Editing a nanobody against a Bacteroidota nucleotidyltransferase domain

The target was a nucleotidyltransferase domain-containing protein from Bacteroidota, possibly represented here by just one domain. The site combined helix, strand and loop surfaces, with both hydrophobic and charged side chains. The binder was a 124-residue nanobody, numbered sequentially along its chain.

Target sequence: MTMQIPDKVKKQIKIHDPEAQVILFGSRARGDYHTDSDWDFLILVSDHLFSKAFKYQLWDELYQLELQYDVVITGLIHAKGEWAKRKITPLYESIAKDGIEA

Starting nanobody: QVQLQESGGGLVQTGGSLRLSCKASGRTFSILAMAWSRQAPGKQREFVASISWKGGRPYYSGSVKGRFTVSRDNAKETVYLQMNDLKPEDSAVYYCAAEVIDPVYRVSVDDVYWGRGTQVTVSS

The two are predicted to dock like this:
Amino acid sequence: MTMQIPDKVKKQIKIHDPEAQVILFGSRARGDYHTDSDWDFLILVSDHLFSKAFKYQLWDELYQLELQYDVVITGLIHAKGEWAKRKITPLYESIAKDGIEA
Amino acid sequence: QVQLQESGGGLVQTGGSLRLSCKASGRTFSILAMAWSRQAPGKQREFVASISWKGGRPYYSGSVKGRFTVSRDNAKETVYLQMNDLKPEDSAVYYCAAEVIDPVYRVSVDDVYWGRGTQVTVSS
């Protein structure tokens, strides 16, 4: 009956970039969450669409979902090509190990 | 702007232990995801361990898992790397890295900040 938060996020993001990849990570992906836990997403967008303005446009979509469903959403928004180069950065390994494609 | 300063490196015998520290400043520490990497002479910099900005969840490379422990102390604005059962192949310059999550928009900032490094040398 009711779409889950990851499905809602994927739907809204793909309106702007149909080729975007939406990956849930953190406690919600691992299954060790509490009712009040954040929803953490890695959002990988097409390189040709990526800009600072586009990133904040996608955040506005996430913010509207936060208001509508009374949840907290964190969005890590990167271009696909740039993300591939971040293997030694703080967040990469955590998401590689824990992430679930929505 | 985030400034990172590593300390605690040195010379240690095989099987020994060292604890590295990385003091962070310039931004609220609780919004920093932190990592340790290392670079041996003639090799590319490689991931060692990371710790998330929330919950303090650690992640490790396969080569150090079970021997190294990463932790953070938010009151001291410091991340630590406890290195036990050290081996000659652990010899490297160890670097601290930080990645900021925008506290208003909760999106990643594109920049990664690096410290200057601290030398660890494990003798046979």

All structures and binding effects here were computed, and none was measured in a laboratory. Each trial edited the reference, meaning the best design up to that point, and was compared with it.

Trial 1. With p.Val107Leu in place, predicted binding fell. Val107, in CDR3, had rested against the target's Tyr56, Trp59 and Gly75. Leucine is just as hydrophobic but reaches farther, and may have fitted poorly in this setting. The variant could not be placed reliably on the target, and the starting design remained the reference.

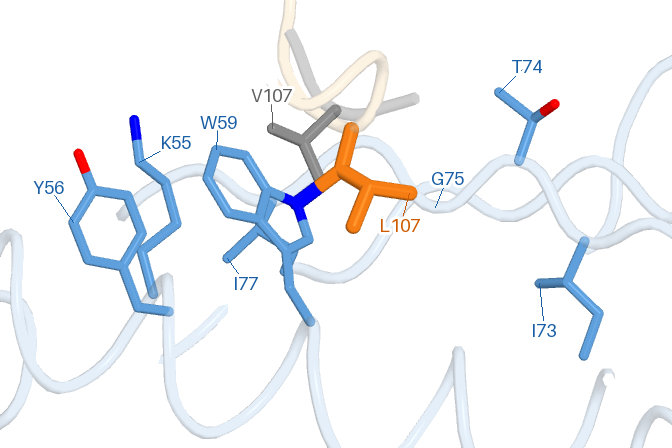
p.Val107Leu near target Tyr56, Trp59 and Gly75, with the old side chain gray, the new one orange and the target's residues blue. Here and below, any dashes link polar atoms that lie close in one sampled model; the text goes by what most predictions agree on, which may be fewer bonds.

Trial 2. As a result of p.Glu99Gly + p.Val107Ile, much of the predicted affinity was lost. Glu99, in CDR3, had formed a salt bridge with target Arg86 and lain against Pro90 and Leu91, which glycine has no side chain to do. Isoleucine also added bulk at 107. No dependable binding geometry emerged, and the two effects could not be separated. Both edits were dropped.

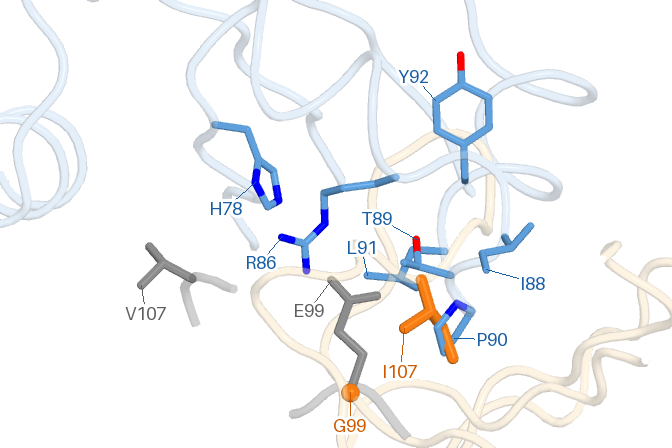
p.Glu99Gly + p.Val107Ile overlaid on the earlier pose, with target Arg86, Pro90 and Leu91.

Trial 3. Let's talk about p.Pro103Arg + p.Val107Leu. The pair helped predicted binding and became the reference. Leu107 touched target Tyr56 and Trp59, though not Gly75, while neither residue at 103 made a steady contact. Elsewhere, binder Leu32 and Ala33 gained contacts with target Leu91 and Pro90, respectively. Binder Trp53 left Leu91, and the salt bridges from binder Lys54 to Asp40 and Arg57 to Asp32 disappeared. Since leucine alone had done worse, the edit at 103 mattered in this combination, perhaps because removing proline let CDR3 settle differently.

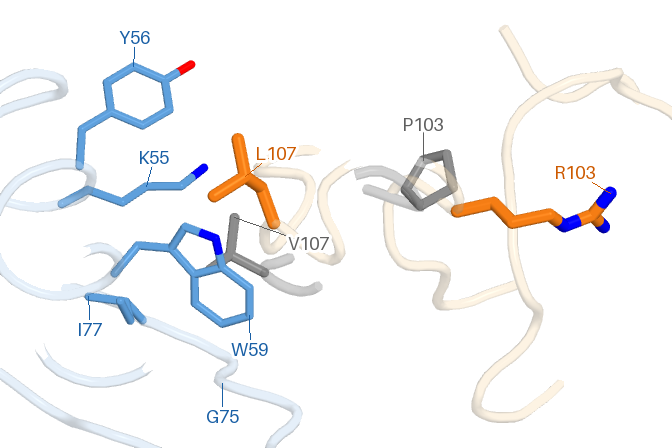
p.Pro103Arg + p.Val107Leu, with target Tyr56, Trp59 and Gly75.

Trial 4. With p.Ala97Phe + p.Ala98Met in place, predicted binding fell sharply. At the base of CDR3, Ala97 had sat against target Pro90, and Ala98 had only grazed it. Two much larger side chains may have disturbed that close approach, but the variant's placement was too uncertain to show how. Both alanines stayed.

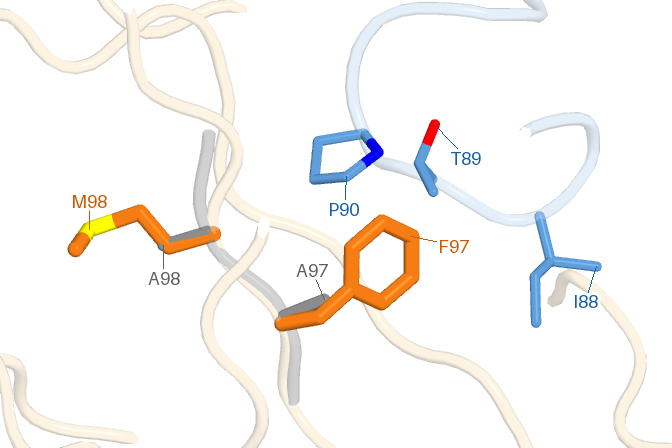
p.Ala97Phe + p.Ala98Met overlaid on the earlier pose, with target Ile88, Thr89 and Pro90.

Trial 5. As a result of p.Ala35Lys, predicted affinity dropped steeply, and the edit was discarded. Ala35, in CDR1, had also touched target Pro90. The lysine variant had no trustworthy orientation on the target. A long, charged side chain probably suited that nonpolar ring much less well than a methyl group.

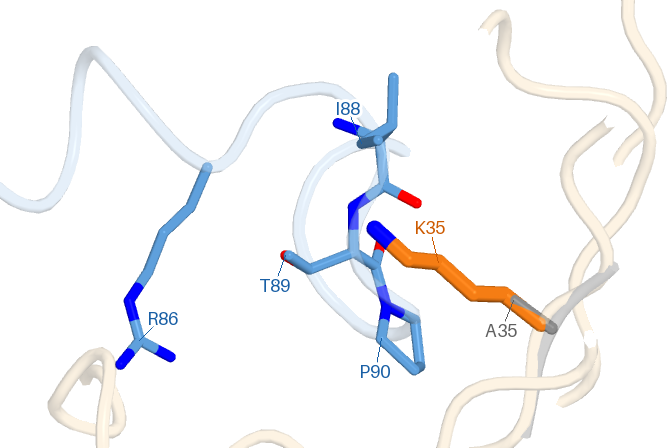
p.Ala35Lys overlaid on the earlier pose, with target Arg86, Ile88, Thr89 and Pro90.

Trial 6. Let's talk about p.Met34Tyr + p.Ser50Tyr. The pair badly hurt predicted binding and was not kept. Ser50, in CDR2, had contacted target Pro90, while Met34, in CDR1, had just brushed it. Two aromatic rings could have crowded the interface or strained the nanobody itself. With the complex poorly defined, neither could be singled out.

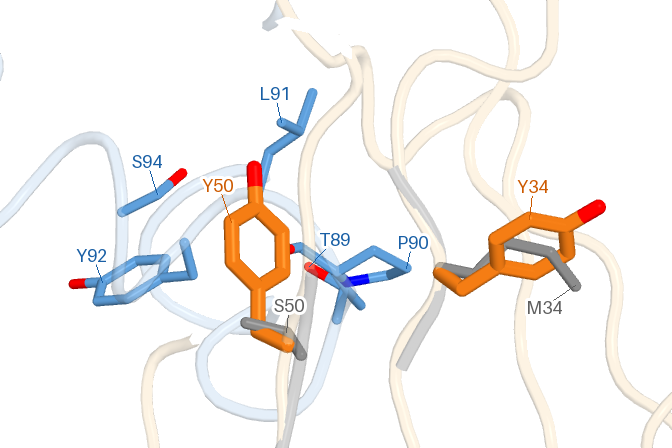
p.Met34Tyr + p.Ser50Tyr overlaid on the earlier pose, with target Thr89, Pro90 and Leu91.

Trial 7. With p.Glu99Leu in place, predicted binding fell a long way, and the model found no convincing arrangement. Leucine could in principle replace glutamate's contact with target Pro90 and Leu91, but not its salt bridge to Arg86. This single edit suggested that the charge mattered, in keeping with trial 2. Glu99 was retained.

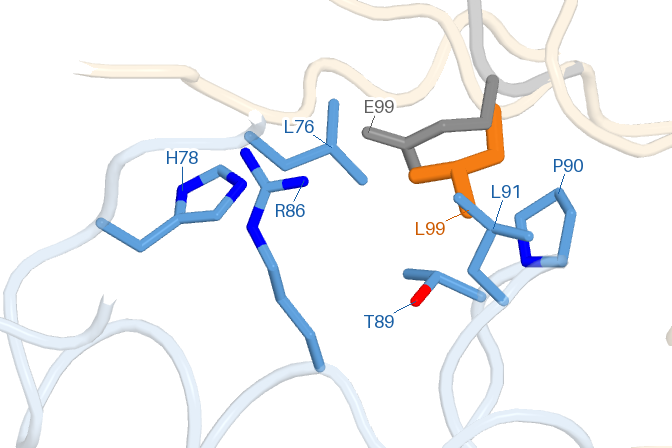
p.Glu99Leu overlaid on the earlier pose, with target Arg86, Pro90 and Leu91.

Trial 8. As a result of p.Tyr105Gly, a great deal of predicted affinity was gained, and this variant became the reference. By then Tyr105, in CDR3, only skimmed target Trp59, and Gly105 made no steady contact. Neighboring Arg106, however, gained a salt bridge to target Asp60 and a contact with Tyr63, while binder Asp110 reached Leu76. Binder Ser50 left Pro90, Lys54 lost its bridge to Asp38, and Arg57 lost a close like-charge approach to target Arg30. Glycine's flexibility plausibly let the loop present its other side chains better.

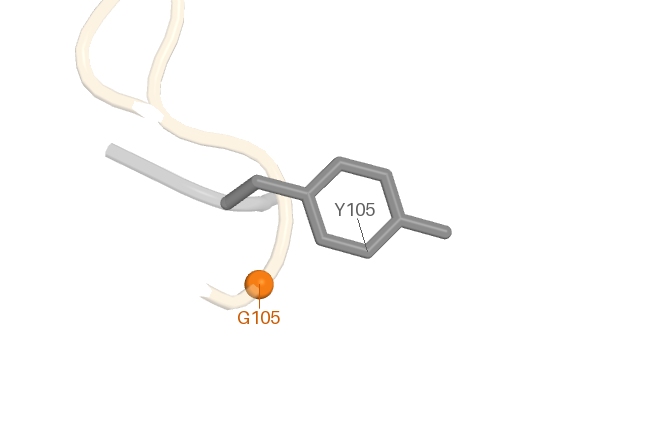
p.Tyr105Gly, with no target residue near enough to be drawn.

Trial 9. Let's talk about p.Gly55Leu + p.Val112Asn. The pair strongly hurt predicted binding and was set aside. Val112, in CDR3, had covered target Thr89 and Pro90, whereas Gly55, in CDR2, had only marginal contact with Arg30. Asparagine may have been too polar for the first spot, or leucine may have restricted CDR2. The model was too uncertain to decide.

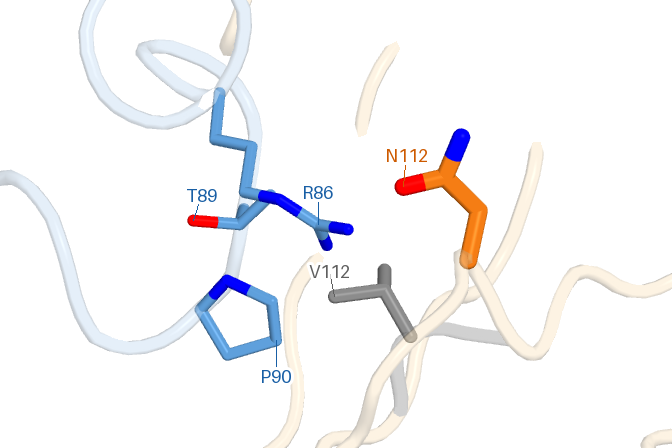
p.Val112Asn, with target Arg86, Thr89 and Pro90.

Trial 10. With p.Ala98Tyr + p.Arg103Leu in place, predicted binding fell heavily. In the current reference, Arg103 had a salt bridge to target Glu66 and a hydrogen bond to the backbone of Ile73, and a leucine side chain can supply neither. Tyrosine also added bulk where Ala98 had grazed target Pro90. Either could explain the decline, but no reliable complex was obtained. Neither edit was kept.

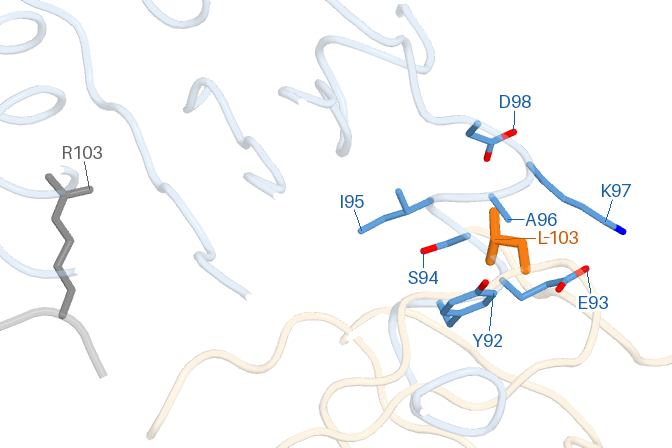
p.Arg103Leu overlaid on the earlier pose, with target residues Tyr92 through Asp98.

Trial 11. As a result of p.Val100Leu, predicted affinity was greatly reduced, so valine stayed. Neither side chain at this CDR3 position touched the target steadily, and the only contact lost was between binder Ala33 and target Leu91. That hardly explained so large a drop, though an effect on loop shape was possible.

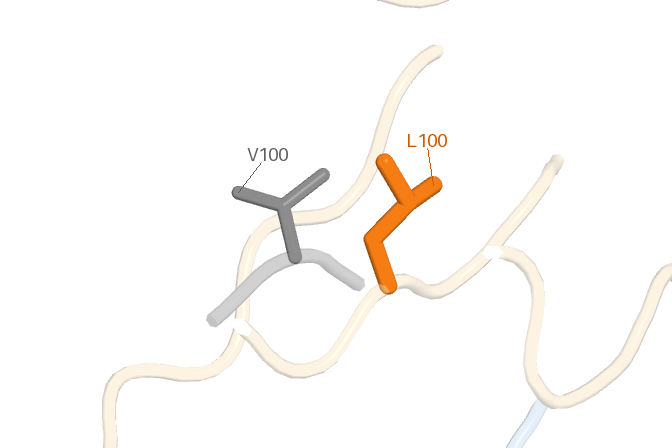
p.Val100Leu, with no target residue within drawing range.

Trial 12. Let's talk about p.Tyr59Phe + p.Arg106Glu. The pair severely hurt predicted binding and was rejected. Tyr59, in CDR2, had lain along target Glu93, Ser94, Lys97 and Asp98 and hydrogen-bonded to Asp98. Phenylalanine kept the ring but lacked the hydroxyl. Glutamate reversed the charge at 106, where arginine had paired with target Asp60 and leaned on Tyr63. Both were plausible costs, although the variant's position remained unresolved.

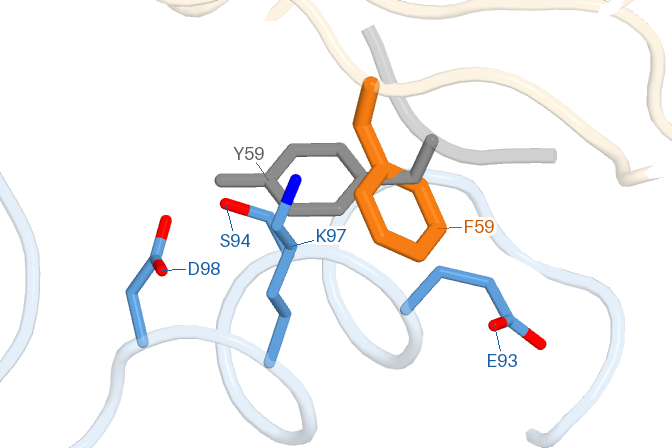
p.Tyr59Phe, with target Glu93, Ser94, Lys97 and Asp98.

Trial 13. With p.Leu32Asp in place, predicted binding fell drastically, and leucine was retained. Leu32, in CDR1, had nestled against target Leu76 and Leu91. The aspartate variant gave no credible docking geometry, probably because it offered a short, charged side chain to a hydrophobic patch.

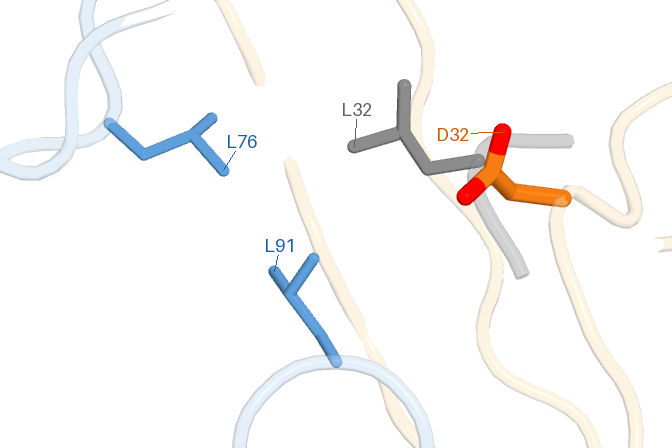
p.Leu32Asp, with target Leu76 and Leu91.

Trial 14. As a result of p.Ala33Ile + p.Ala97Phe, much predicted affinity was lost. In CDR1, Ile33 kept alanine's contact with target Pro90 but not Leu91, while Phe97 touched Thr89 as well as Pro90. Binder Glu99 gained a hydrogen bond and close contact with Thr89. However, binder Leu32 left Leu91, and framework Phe47 traded Ile88 and Glu93 for Pro90. The combined bulk seemed to shift the target loop out of its better seating, and the pair was dropped.

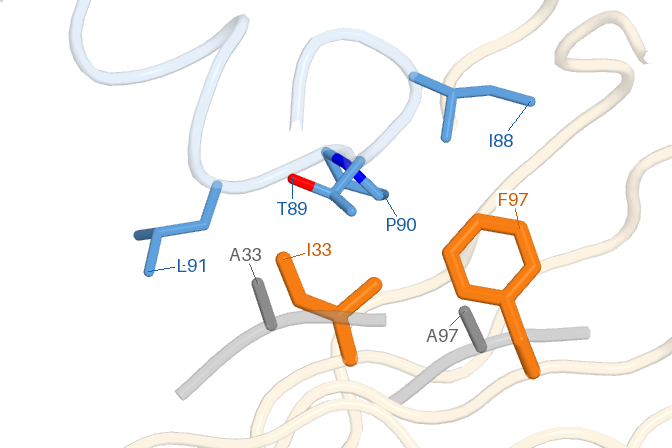
p.Ala33Ile + p.Ala97Phe, with target Ile88, Thr89, Pro90 and Leu91.

Trial 15. Let's talk about p.Val109Trp + p.Val112Ser. The pair hurt predicted binding by a wide margin and went no further. In CDR3, Val109 had touched target Trp59, and Val112 had touched Thr89 and Pro90. Tryptophan may have been too large, or serine too small and polar, and no well-defined complex emerged. As in trial 9, the polar replacement at 112 came with another edit, so its own cost was unknown.

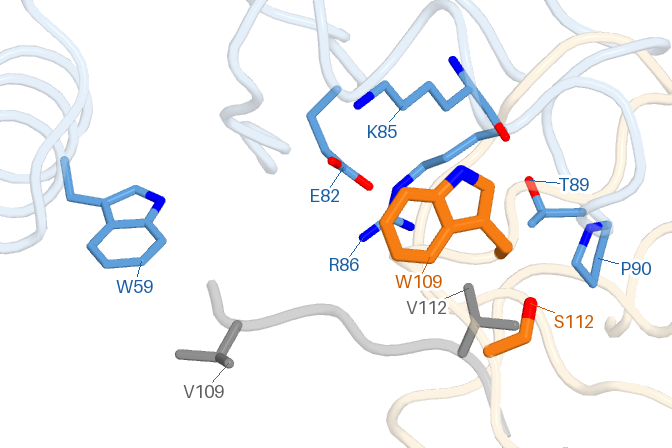
p.Val109Trp + p.Val112Ser overlaid on the earlier pose, with target Trp59, Thr89 and Pro90.

Trial 16. With p.Tyr59Phe + p.Arg103Asp in place, predicted binding fell steeply, and the reference stood. Binder position 59 again lost the hydroxyl suited to target Asp98. Aspartate replaced the arginine that had bonded to target Glu66 and the Ile73 backbone, possibly turning attraction into repulsion. The variant could not be positioned with confidence, and neither edit was isolated.

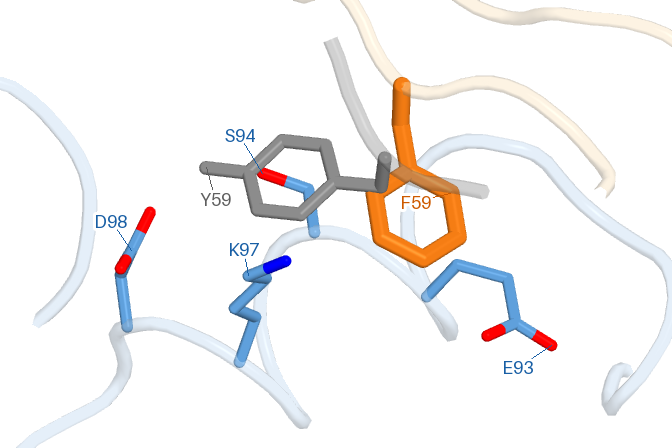
p.Tyr59Phe beside target Glu93, Ser94, Lys97 and Asp98.

Trial 17. As a result of p.Ser52Thr, predicted affinity was gained, making this the new reference. Ser52, in CDR2, had brushed target Arg30, while Thr52 lightly touched Ser94 instead. Such faint contacts did not explain the gain. Threonine keeps the hydroxyl and adds a methyl branch, which may have steadied the loop.

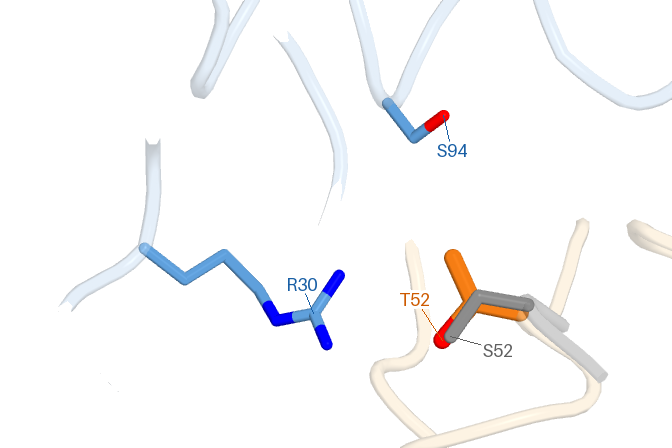
p.Ser52Thr, with target Arg30 and Ser94.

Trial 18. Let's talk about p.Val100Leu + p.Ser108Pro. The pair hurt predicted binding and was not carried forward. Position 100 still had no steady target contact. Ser108, in CDR3, had skimmed target Trp59, Thr74, Gly75 and Leu76. Pro108 pressed against Trp59, but binder Val109 lost its own contact with that ring. Leu100 had already done poorly on an earlier reference, so proline could not be assigned the blame.

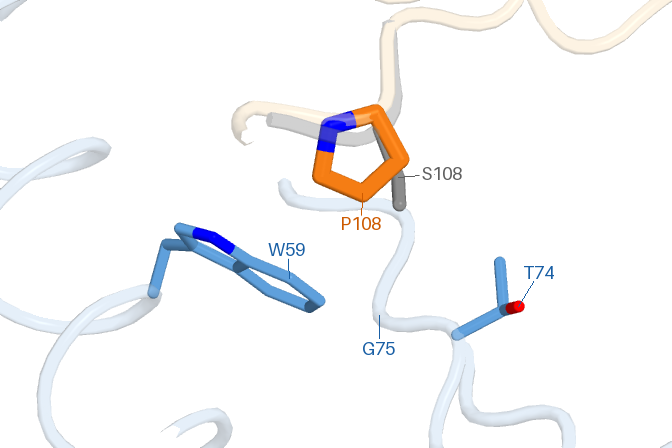
p.Ser108Pro, with target Trp59, Thr74 and Gly75.

Trial 19. With p.Ile101Leu in place, predicted binding stayed about level. In CDR3, Ile101 had rested on target Leu76, whereas Leu101 rested on Thr74 in the same strand. One modest nonpolar contact apparently substituted for another, and the reference kept isoleucine.

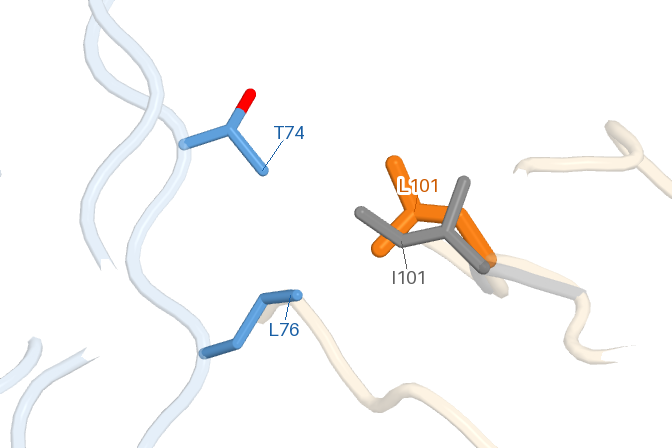
p.Ile101Leu, with target Thr74 and Leu76.

The best design overall came from trial 17 and carried p.Ser52Thr + p.Pro103Arg + p.Tyr105Gly + p.Val107Leu. It was predicted to bind far better than the start, with a confidently modelled interface.

Final nanobody: QVQLQESGGGLVQTGGSLRLSCKASGRTFSILAMAWSRQAPGKQREFVASITWKGGRPYYSGSVKGRFTVSRDNAKETVYLQMNDLKPEDSAVYYCAAEVIDRVGRLSVDDVYWGRGTQVTVSS

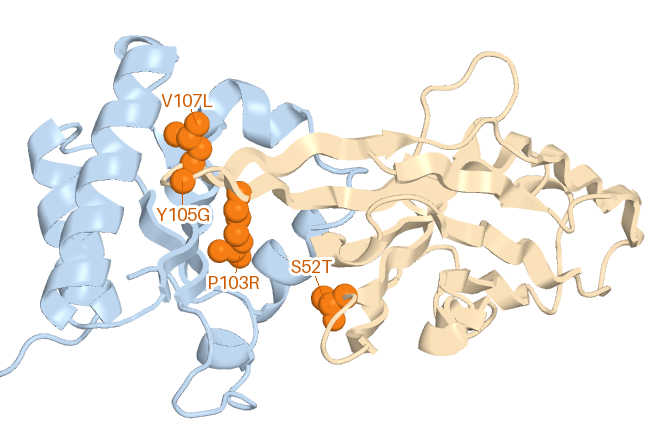
The final complex, with the target pale blue, the binder pale orange and the side chains that differ from the start as orange spheres.

The predictions favored a close, largely nonpolar fit around the target's Ile88 to Leu91 stretch. Binder Ala33, Ala35, Ala97 and Val112 surrounded Pro90, Leu32 met Leu91, and framework Arg45, Phe47 and Trp114 lay against Ile88. On the other parts of the site, binder Leu107 and Val109 covered target Trp59, Leu107 also reached Tyr56, and either isoleucine or leucine served at 101.

Around these patches, the models favored complementary polar groups. Binder Glu99 and Asp110 paired with target Arg86, and binder Arg106 with Asp60. Target Asp98 received a hydrogen bond from binder Tyr59 and a salt bridge from Arg57, which also bridged to Asp32 despite again lying near Arg30. Arg103 ended up bonded to target Asp38 and Thr74, so its positive charge looked useful but its partner was uncertain. Glycine at 105 and threonine at 52 were favored with little direct contact.

The clearest things to avoid, by these predictions, were lysine at 35, aspartate at 32, and leucine at 99 or 100. Paired edits also argued, less directly, against adding bulk around target Pro90, making binder position 112 polar, removing the hydroxyl at 59, or replacing the arginines at 103 and 106.